Scientist: The target is a bacterial NADPH-dependent FMN reductase-like domain-containing protein.

Its sequence, possibly a single domain, is: MGLLLFYFINLHGLNIKIINNIIMRSYNLKEKETYMKNILIISSSPRKTGNSQMLCEQFKAGAEFTGHKLNLIQLVEKKIGFCRACDVCMQNGGICILKDDMYEILEQFKKADVLVLATPVYFYGVSAQMKTFIDRTYPIWQNLGYKEVYYIISAGLGEDIINRSLGDLDGFVEHFQRYEIRGRIYATNVMEAGIVRSLPVLQEAYQMGKSV

The starting antibody Fv, numbered sequentially along each chain, is: VH: QVQLQQSDAELVKPGASVKISCKASGYELTSHNIHWVKQKPEQGLEWIGYIKISDGRIKYNEKFKGKATLTADKSSSTAYMQLNSLTSEDSAVYFCKMKSPDYWGQGTTLTVSS VL: DIVMTQSQKFMSTSLGNRVSVTCKASQNYMGSRAWFQQKPGQSPKTLIYSLTRRDSGVPDRFTGSGSGTDFTLTINNVQSEDLAEYFCQQYDPLGSTFGGGTKLEIK

This is the structural model for those sequences.
């Protein structure tokens, strides 16, 4: 055993470059396979079949292919009231008094290792559904652990109109004490629902989910 | 290992201005908020403000408005803090930092002496 | 402005003991709670973020706790390398405030 390793090292020194590449590739593959992550996808399109929702579905498929656990939430299908700014949650250990679907969403948010925030652009900003979700995270944000974050943004017009929506999302995520924005997917010039089905961005979303 | 590299210590006269730099070694700062913190002996830490290099968004502690001016150079991934109208009360160690990941610069000692 | 008060400026202890560093915020405000360690001649380092969560590489003998305006850093089984000053922080992206610090001395 020791003699074989000695023989290998002395005879193949010129192939150290190739061996290092193989070792680095094996290390990267092992790292990916070692860690299953909980992924929460917040889809805020008011249209159940909107472009941003389709991109969420592709991201989910890619991440599931890699072996991650997914929870995709379409906010339009949930009963979520507006924050009333009552501050009761600051006095009771982070429990909102509103009895709606946000309770279960917040439990998933606390458990998530990865957060995907998906929104269409409406009036240059995030959707009302996304803003409502963001406001309703107030009870728990002080106690969040590390989050990897991805953005998915769809816009009917060109890329120039995305900046304010990015600002809304960045402002939210910067409240996290430990985070990393790992990727951004922009689908521009997509006015009608379903247009992304024929665009390269569909595959980009799948590949980004697979890279998680 | 990635560290934030700050400019060297400064000895300056009252009434002058000084500009302290902060650059990441081997890491791009353009997407991060760079915070500035003042430390005087026996007075602890004071937060001065932050700048986001990518879009120039700035927030100041009200105590430091007019005293400190935060700027950034996107092309060099460098943040700057200028301190104006210096007095002996400005003598301190000044740190830049990132919140996530948790990186602190080595500190820049400023001495204001007549 | 929110004032962060650490009522004890100095604490003295022996190896292996348990110590608690306390901090009080002047208001119950939206903001994250953190604890920093600064060893002599070094830059500060985060120990605890988000009230209770240890930062990467921080030993489990450091714990954060608290509610409302009161929060505590507890150091169990104090080691010689724990000789440092400890600062609490309330952090929000719109502003940040530090406590005055507590120097821990080891007999």
């Amino acid at each position: 055993m020791g003699l074989l390793l000695f023989y290998f090292i002395n005879l193949h020194g010129l192939n150290i470059k190739i061996i290092n590449n193989i070792i680095m590739r094996s290390y990267n593959l092992k790292e990916k396979e070692t860690y299953m992550k909980n992924i929460l996808i917040i889809s805020s399109s008011p249209r159940k079949t909107g472009n941003s929702q389709m991109l969420c579905e592709q991201f989910k498929a890619g991440a599931e292919f890699t072996g991650h656990k997914l929870n995709l939430i379409q906010l339009v299908e949930k009963k979520i009231g507006f924050c009333r700014a009552c501050d009761v949650c600051m006095q009771n250990g982070g429990i909102c008094i509103l009895k709606d679907d946000m309770y279960e969403i917040l439990e998933q948010f606390k458990k998530a290792d990865v957060l995907v925030l998906a929104t269409p652009v409406y009036f240059y900003g995030v959707s009302a559904q996304m803003k409502t979700f963001i406001d309703r995270t107030y009870p728990i944000w002080q106690n969040l652990g590390y989050k990897e974050v991805y953005y998915i943004i769809s816009a009917g017009l060109g890329e120039d109109i995305i900046n304010r929506s990015l600002g809304d999302l960045d402002g939210f995520v910067e409240h996290f004490q430990r985070y990393e924005i790992r990727g951004r997917i922009y689908a521009t010039n997509v006015m009608e629902a379903g247009i992304v089905r024929s665009l390269p961005v569909l595959q980009e979303a799948y590949q980004m989910g697979k890279s998680v | 290992q990635v560290q934030l590299q700050q400019s060297d210590a400064e000895l300056v006269k009252p009434g002058a201005s000084v500009k302290i730099s902060c650059k990441a070694s081997g890491y791009e700062l353009t997407s991060h908020n760079i915070h500035w913190v003042k430390q005087k002996p026996e007075q602890g830490l004071e937060w001065i403000g932050y700048i986001k290099i990518s879009d120039g968004r700035i927030k100041y502690n009200e105590k430091f408005k007019g005293k400190a001016t935060l700027t950034a150079d996107k092309s060099s991934s460098t943040a700057y803090m200028q301190l104006n109208s210096l007095t002996s009360e400005d003598s301190a160690v000044y740190f830049c930092k990132m919140k996530s990941p948790d990186y602190w610069g080595q500190g820049t000692t400023l001495t204001v002496s007549s | 402005d929110i004032v962060m008060t650490q009522s004890q400026k100095f604490m003295s202890t022996s190896l292996g003991n348990r110590v608690s560093v306390t901090c009080k915020a002047s208001q119950n405000y939206m903001g994250s709670r953190a604890w920093f360690q600064q060893k002599p001649g070094q830059s500060p380092k985060t120990l605890i973020y988000s009230l209770t969560r240890r930062d990467s590489g921080v030993p489990d003998r450091f714990t954060g706790s608290g509610s409302g305006t009161d929060f505590t850093l507890t150091i169990n089984n104090v080691q010689s390398e724990d000789l440092a000053e400890y600062f609490c922080q309330q952090y929000d992206p719109l502003g940040s405030t530090f406590g005055g610090g507590t120097k821990l001395e080891i007999k």

Colleague: Every structure and every gain, loss or neutral effect here is a computational estimate, not a measurement.

Scientist: What does light-chain N28T do? The asparagine, in CDR-L1, only grazes target M90 and Q91.

Colleague: It is predicted to be neutral, so the starting design remains the incumbent. The threonine makes no lasting contact, though the backbone of light-chain M30 gains a hydrogen bond to target Q142. Position 28 is probably too peripheral for this swap to matter.

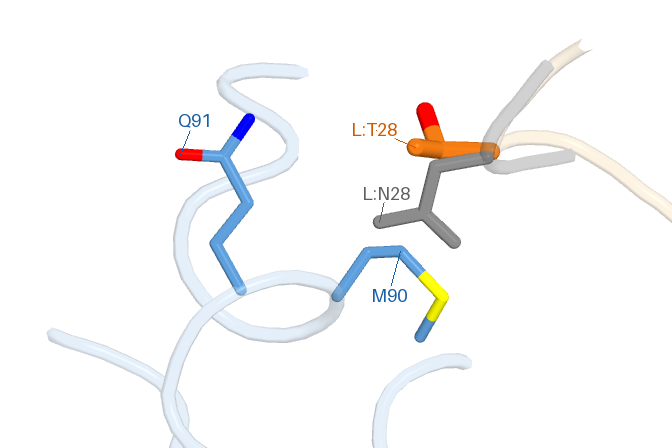
Light-chain N28T beside target M90 and Q91, with the old side chain gray, the new one orange and target residues blue. The close-ups each come from a single predicted structure, whose polar contacts are dashed; a bond that most other predictions lack is treated as absent in the text.

Scientist: What about light-chain S50I with D55S, both in CDR-L2? S50 hydrogen-bonds to the backbone of target Q142 and L144 and rests against N143, while D55 forms a salt bridge with target R178.

Colleague: That mutant is a far poorer predicted binder and is dropped. It has no reliable modelled pose. Isoleucine lacks the hydroxyl and serine lacks the charge, so either loss could be responsible.

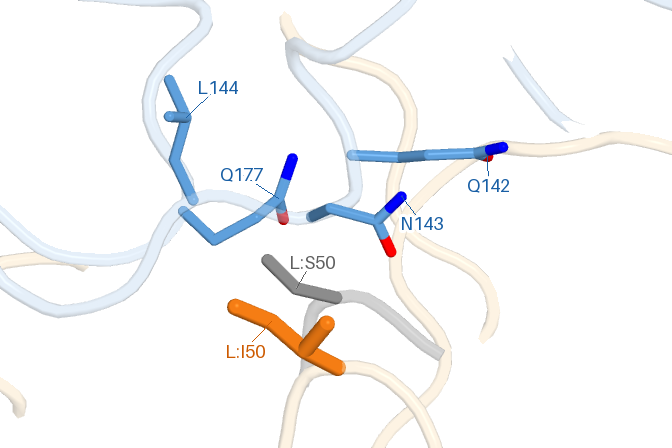
Light-chain S50I with target Q142, N143, L144 and Q177.

Scientist: And heavy-chain D102I with light-chain G31A? The CDR-H3 aspartate brushes target R178, and the CDR-L1 glycine lightly touches target W141 and Q142.

Colleague: The pair scores far below the incumbent, which stays. No dependable pose emerges, and such faint original contacts explain little. Removing a negative charge near target R178 may hurt, but the substitutions cannot be separated.

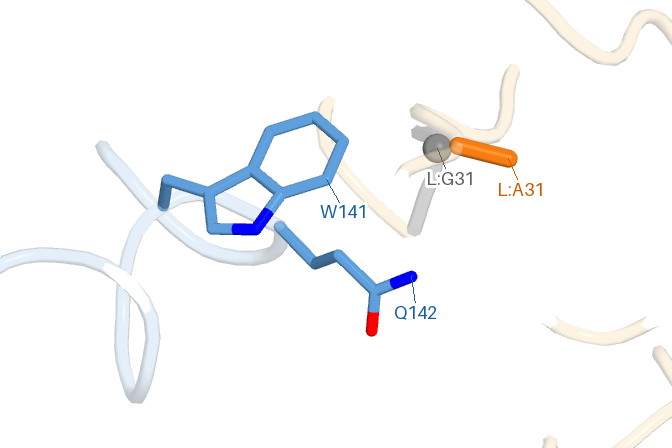
Light-chain G31A with target W141 and Q142.

Scientist: How does heavy-chain N33L fare? That CDR-H1 asparagine just reaches target E174.

Colleague: It is computed to be favorable and becomes the incumbent. The leucine packs against E174, which lies in a target helix. Glutamate has a nonpolar stretch beneath its charged tip, and leucine plausibly covers that better than asparagine does.

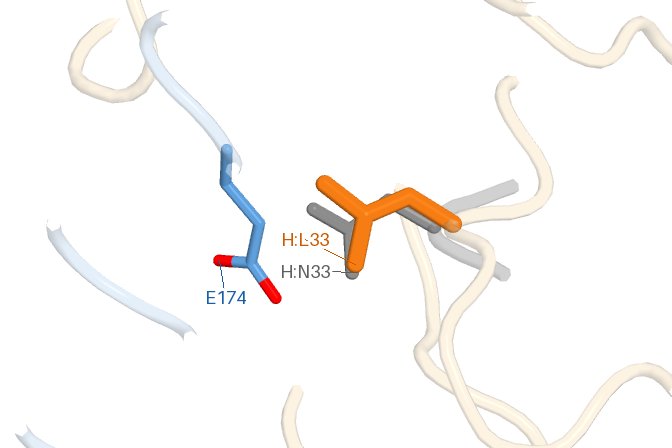
Heavy-chain N33L with target E174.

Scientist: On that background, what does light-chain Y49Q do? This framework tyrosine lies against target G145, Q177 and R178 and hydrogen-bonds to the backbone of Y146.

Colleague: It is predicted to be strongly deleterious, so the tyrosine stays. The mutant cannot be placed on the target with confidence. Glutamine can form hydrogen bonds, but probably cannot replace a broad ring spanning separate stretches of the target.

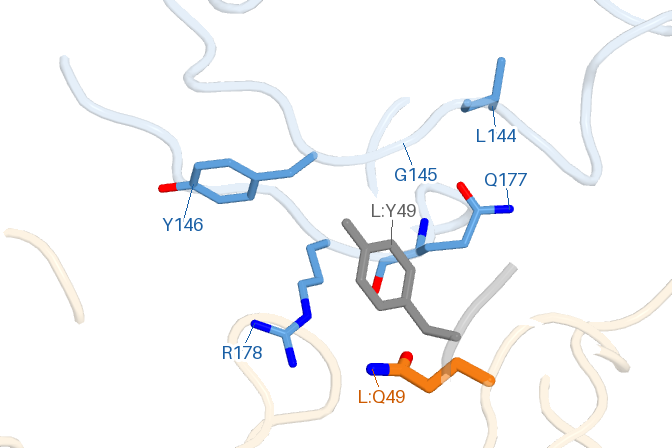
Light-chain Y49Q with target L144, G145, Y146, Q177 and R178.

Scientist: What about heavy-chain H32Y, in CDR-H1? The histidine has no consistent contact with the target.

Colleague: The mutant is inferior by the score and is not kept. The tyrosine meets target Y179 and E180 and hydrogen-bonds to the backbone of I181. Heavy-chain S31 gains a hydrogen bond to target R184, and heavy-chain D102 a salt bridge to target R178, while light-chain M30 leaves target Y138. These mostly added contacts do not explain the decline.

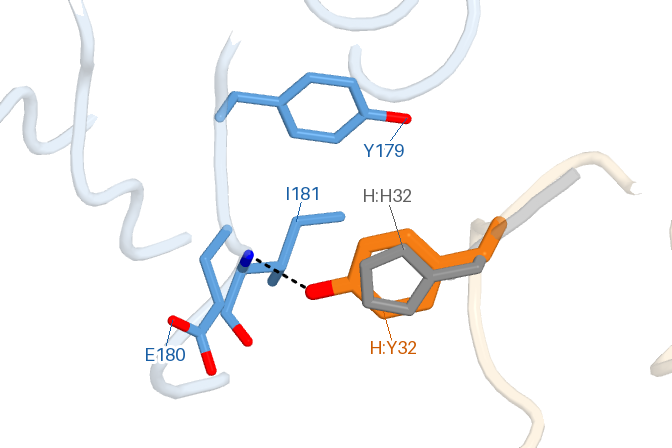
Heavy-chain H32Y with target Y179, E180 and I181.

Scientist: And heavy-chain K52P? This CDR-H2 lysine forms salt bridges with target D170 and E174.

Colleague: It scores far below the incumbent and is discarded, with no trustworthy pose to inspect. Proline offers no positive charge to that acidic helix face, and it may also distort the antibody loop.

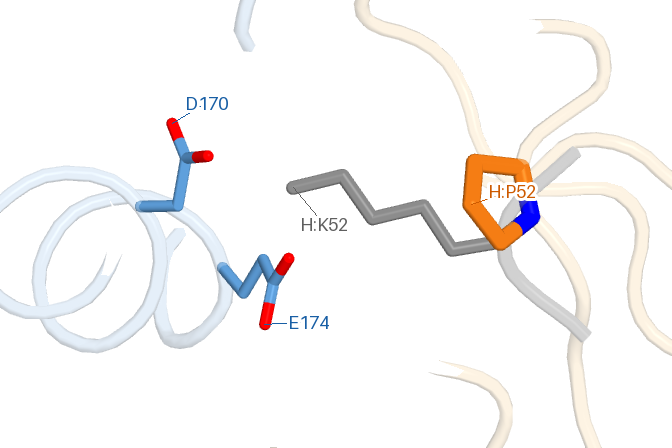
Heavy-chain K52P with target D170 and E174.

Scientist: In the same loop, heavy-chain R57 makes a salt bridge with target E174. What happens with R57A?

Colleague: That is computed to be highly unfavorable, so the arginine remains. Alanine makes no stable contact, and light-chain M30 loses its packing against target Y138. The acidic patch seems to need the arginine even with the lysine present.

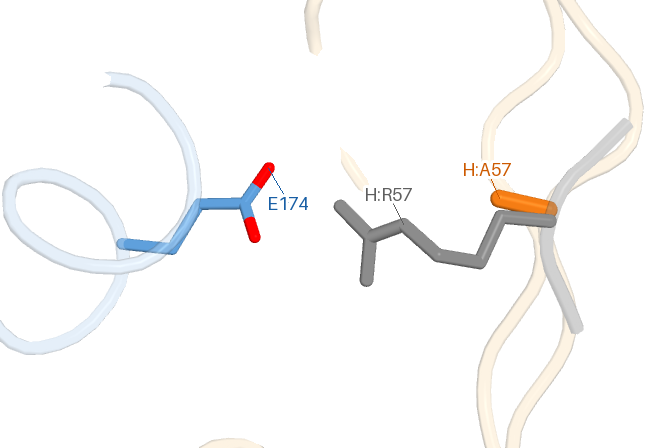
Heavy-chain R57A with target E174.

Scientist: What of heavy-chain S31Y with K99T? S31, in CDR-H1, skims target Y179 and R184. K99, in CDR-H3, hydrogen-bonds to the backbone of target E174 and F176, packs against Q177, and bonds to R178 through its own backbone.

Colleague: Together they score about level with the incumbent, which is retained. The tyrosine rests on target R184. The threonine keeps the Q177 and R178 contacts but loses the bonds to E174 and F176. Heavy-chain D102 gains a salt bridge to target R178 and light-chain P93 reaches target E174, while light-chain M30 leaves target Y138. Gains may be offsetting losses.

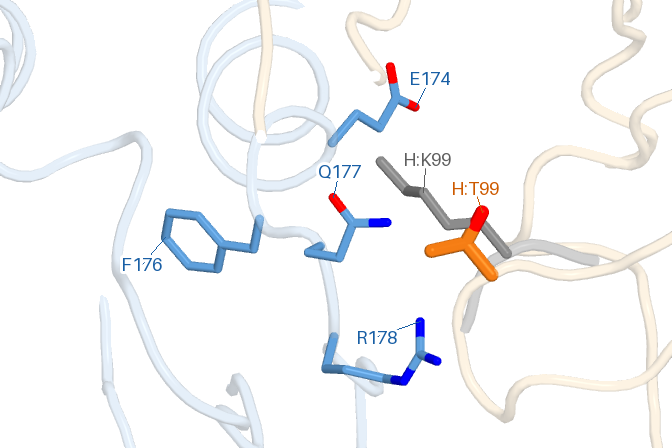
Heavy-chain K99T with target E174, F176, Q177 and R178.

Scientist: How about light-chain M30Q with G31T, in CDR-L1? M30 packs against target M90 and Y138, and both residues hydrogen-bond to target Q142 through their backbones.

Colleague: This mutant is a better predicted binder and becomes the incumbent, carrying heavy-chain N33L along. The glutamine still touches target M90 and adds a hydrogen bond to the backbone of P139, while the threonine only grazes Q142. A side chain that both packs and hydrogen-bonds may suit these target loops, though neither substitution can be credited alone.

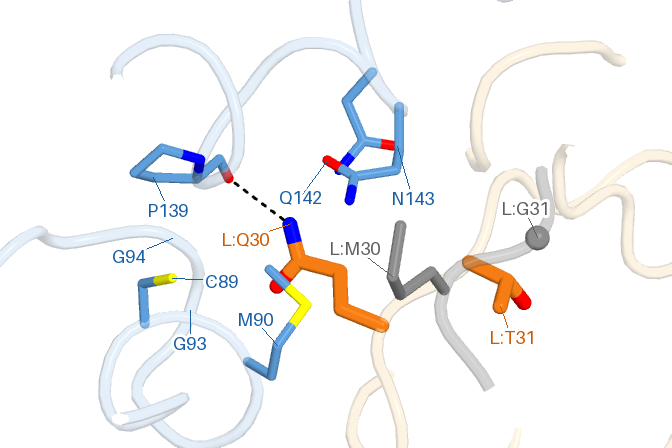
Light-chain M30Q and G31T with target C89, M90, G93, G94, P139, Q142 and N143.

Scientist: What does heavy-chain K52H do, replacing the lysine that bridges target D170 and E174?

Colleague: By the score it is far inferior, and the lysine stays. Histidine hydrogen-bonds to E174 but forms neither salt bridge, and light-chain S50 loses its bond to the backbone of target Q142. Histidine is shorter and mostly uncharged, so this result, like that for proline, suggests a need for positive charge with reach.

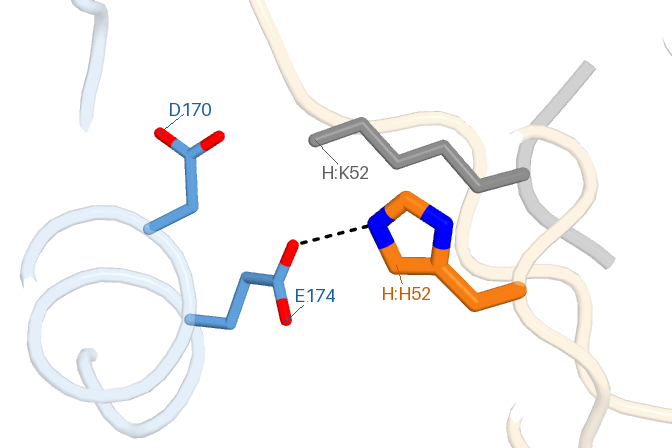
Heavy-chain K52H with target D170 and E174.

Scientist: And light-chain Y29I with D55E? The CDR-L1 tyrosine lies on target M90 and hydrogen-bonds to Y138, while the aspartate pairs with target R178.

Colleague: The combination is predicted to be severely deleterious and is set aside. Glutamate preserves the salt bridge, but isoleucine has no persistent contact. Light-chain S32 also stops packing against target Q142, while heavy-chain H32 meets target E180. Losing the tyrosine seems the likelier cause, although the longer acid could contribute.

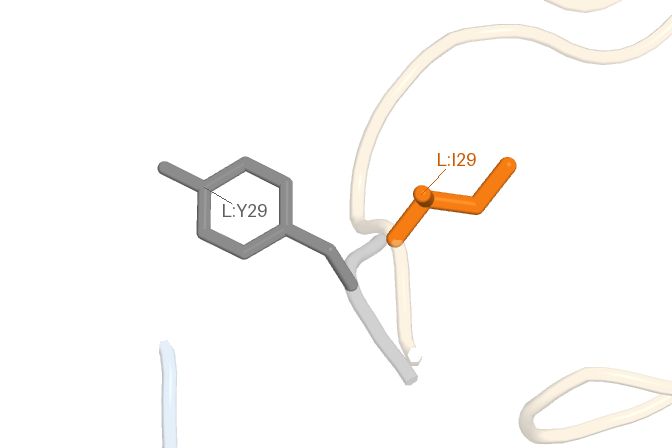
Light-chain Y29I, with the old binder laid onto the new pose and no target residue near enough to draw.

Scientist: What about heavy-chain K99F with light-chain R53Y? The lysine contacts target E174 and F176 through R178. The CDR-L2 arginine hydrogen-bonds to the backbone of target N143 and lies along L144 and G145.

Colleague: The result is a much poorer predicted binder, so the incumbent holds. Phenylalanine keeps only the backbone bond to target R178, and tyrosine packs against N143 through G145 without the hydrogen bond. Light-chain S32 and S50 lose their bonds to target Q142, although heavy-chain H32 and D102 gain contacts with target Y179 and R178, respectively. Threonine at heavy-chain 99 loses the same lysine hydrogen bonds in a neutral mutant, so aromatic bulk or the missing arginine may matter more here.

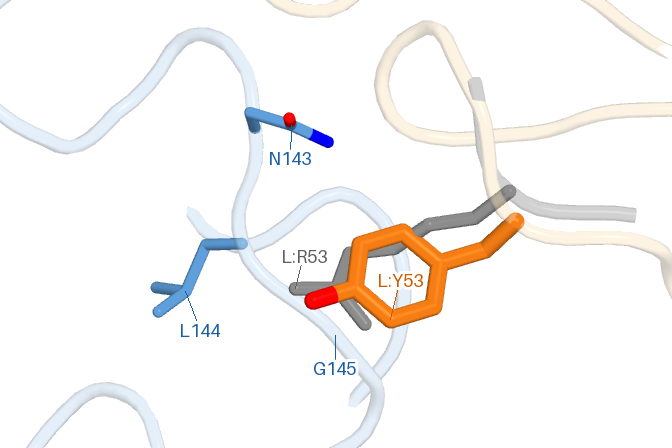
Light-chain R53Y with target N143, L144 and G145.

Scientist: How does light-chain P93A fare? This CDR-L3 proline sits against target W141 and H175.

Colleague: It is predicted to be neutral and is not adopted. Alanine gives up those contacts, while heavy-chain K52 gains packing against target E174. The proline's contacts appear dispensable.

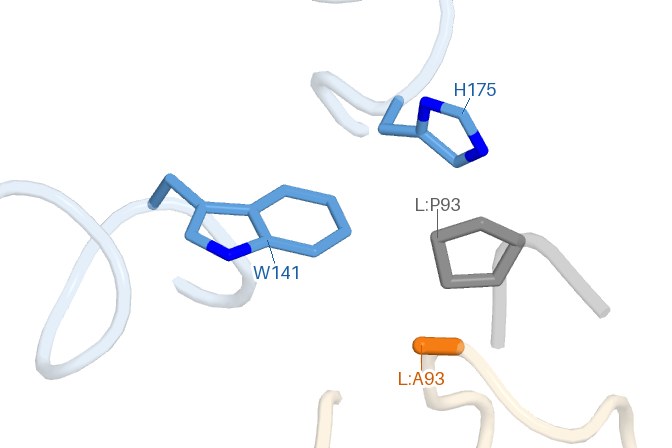
Light-chain P93A with target W141 and H175.

Scientist: Which design is best overall?

Colleague: The one carrying heavy-chain N33L and light-chain M30Q and G31T. It scores far above the start, with moderate confidence in its predicted interface.

Its sequence is: VH: QVQLQQSDAELVKPGASVKISCKASGYELTSHLIHWVKQKPEQGLEWIGYIKISDGRIKYNEKFKGKATLTADKSSSTAYMQLNSLTSEDSAVYFCKMKSPDYWGQGTTLTVSS VL: DIVMTQSQKFMSTSLGNRVSVTCKASQNYQTSRAWFQQKPGQSPKTLIYSLTRRDSGVPDRFTGSGSGTDFTLTINNVQSEDLAEYFCQQYDPLGSTFGGGTKLEIK

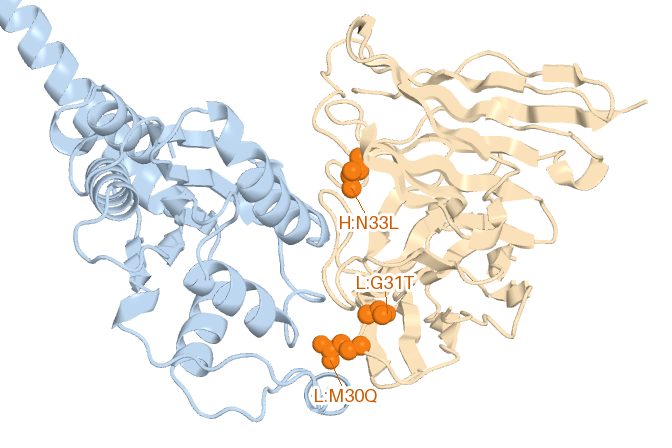
The whole final complex, with the target pale blue, the binder pale orange and side chains that differ from the start as orange spheres.

Scientist: So what does this target want from a binder?

Colleague: The predictions favor long, positively charged side chains at heavy-chain 52 and 57, facing the acidic patch of target D170 and E174, with leucine at heavy-chain 33 packing alongside. They favor tyrosine at light-chain 49, against target G145, Q177 and R178.

Paired substitutions give less certain support for light-chain Y29, Q30 with T31, S50 and R53 along the target loops, where several of them hydrogen-bond to backbone, and for light-chain D55 opposite target R178. Light-chain 28 and 93 tolerate the small replacements tried, and heavy-chain 99 accepts threonine alongside S31Y.

The predictions argue against removing the CDR-H2 positive charges, trading the polar CDR-L2 side chains for hydrophobic or aromatic ones, and putting tyrosine at heavy-chain 32, even though it adds contacts.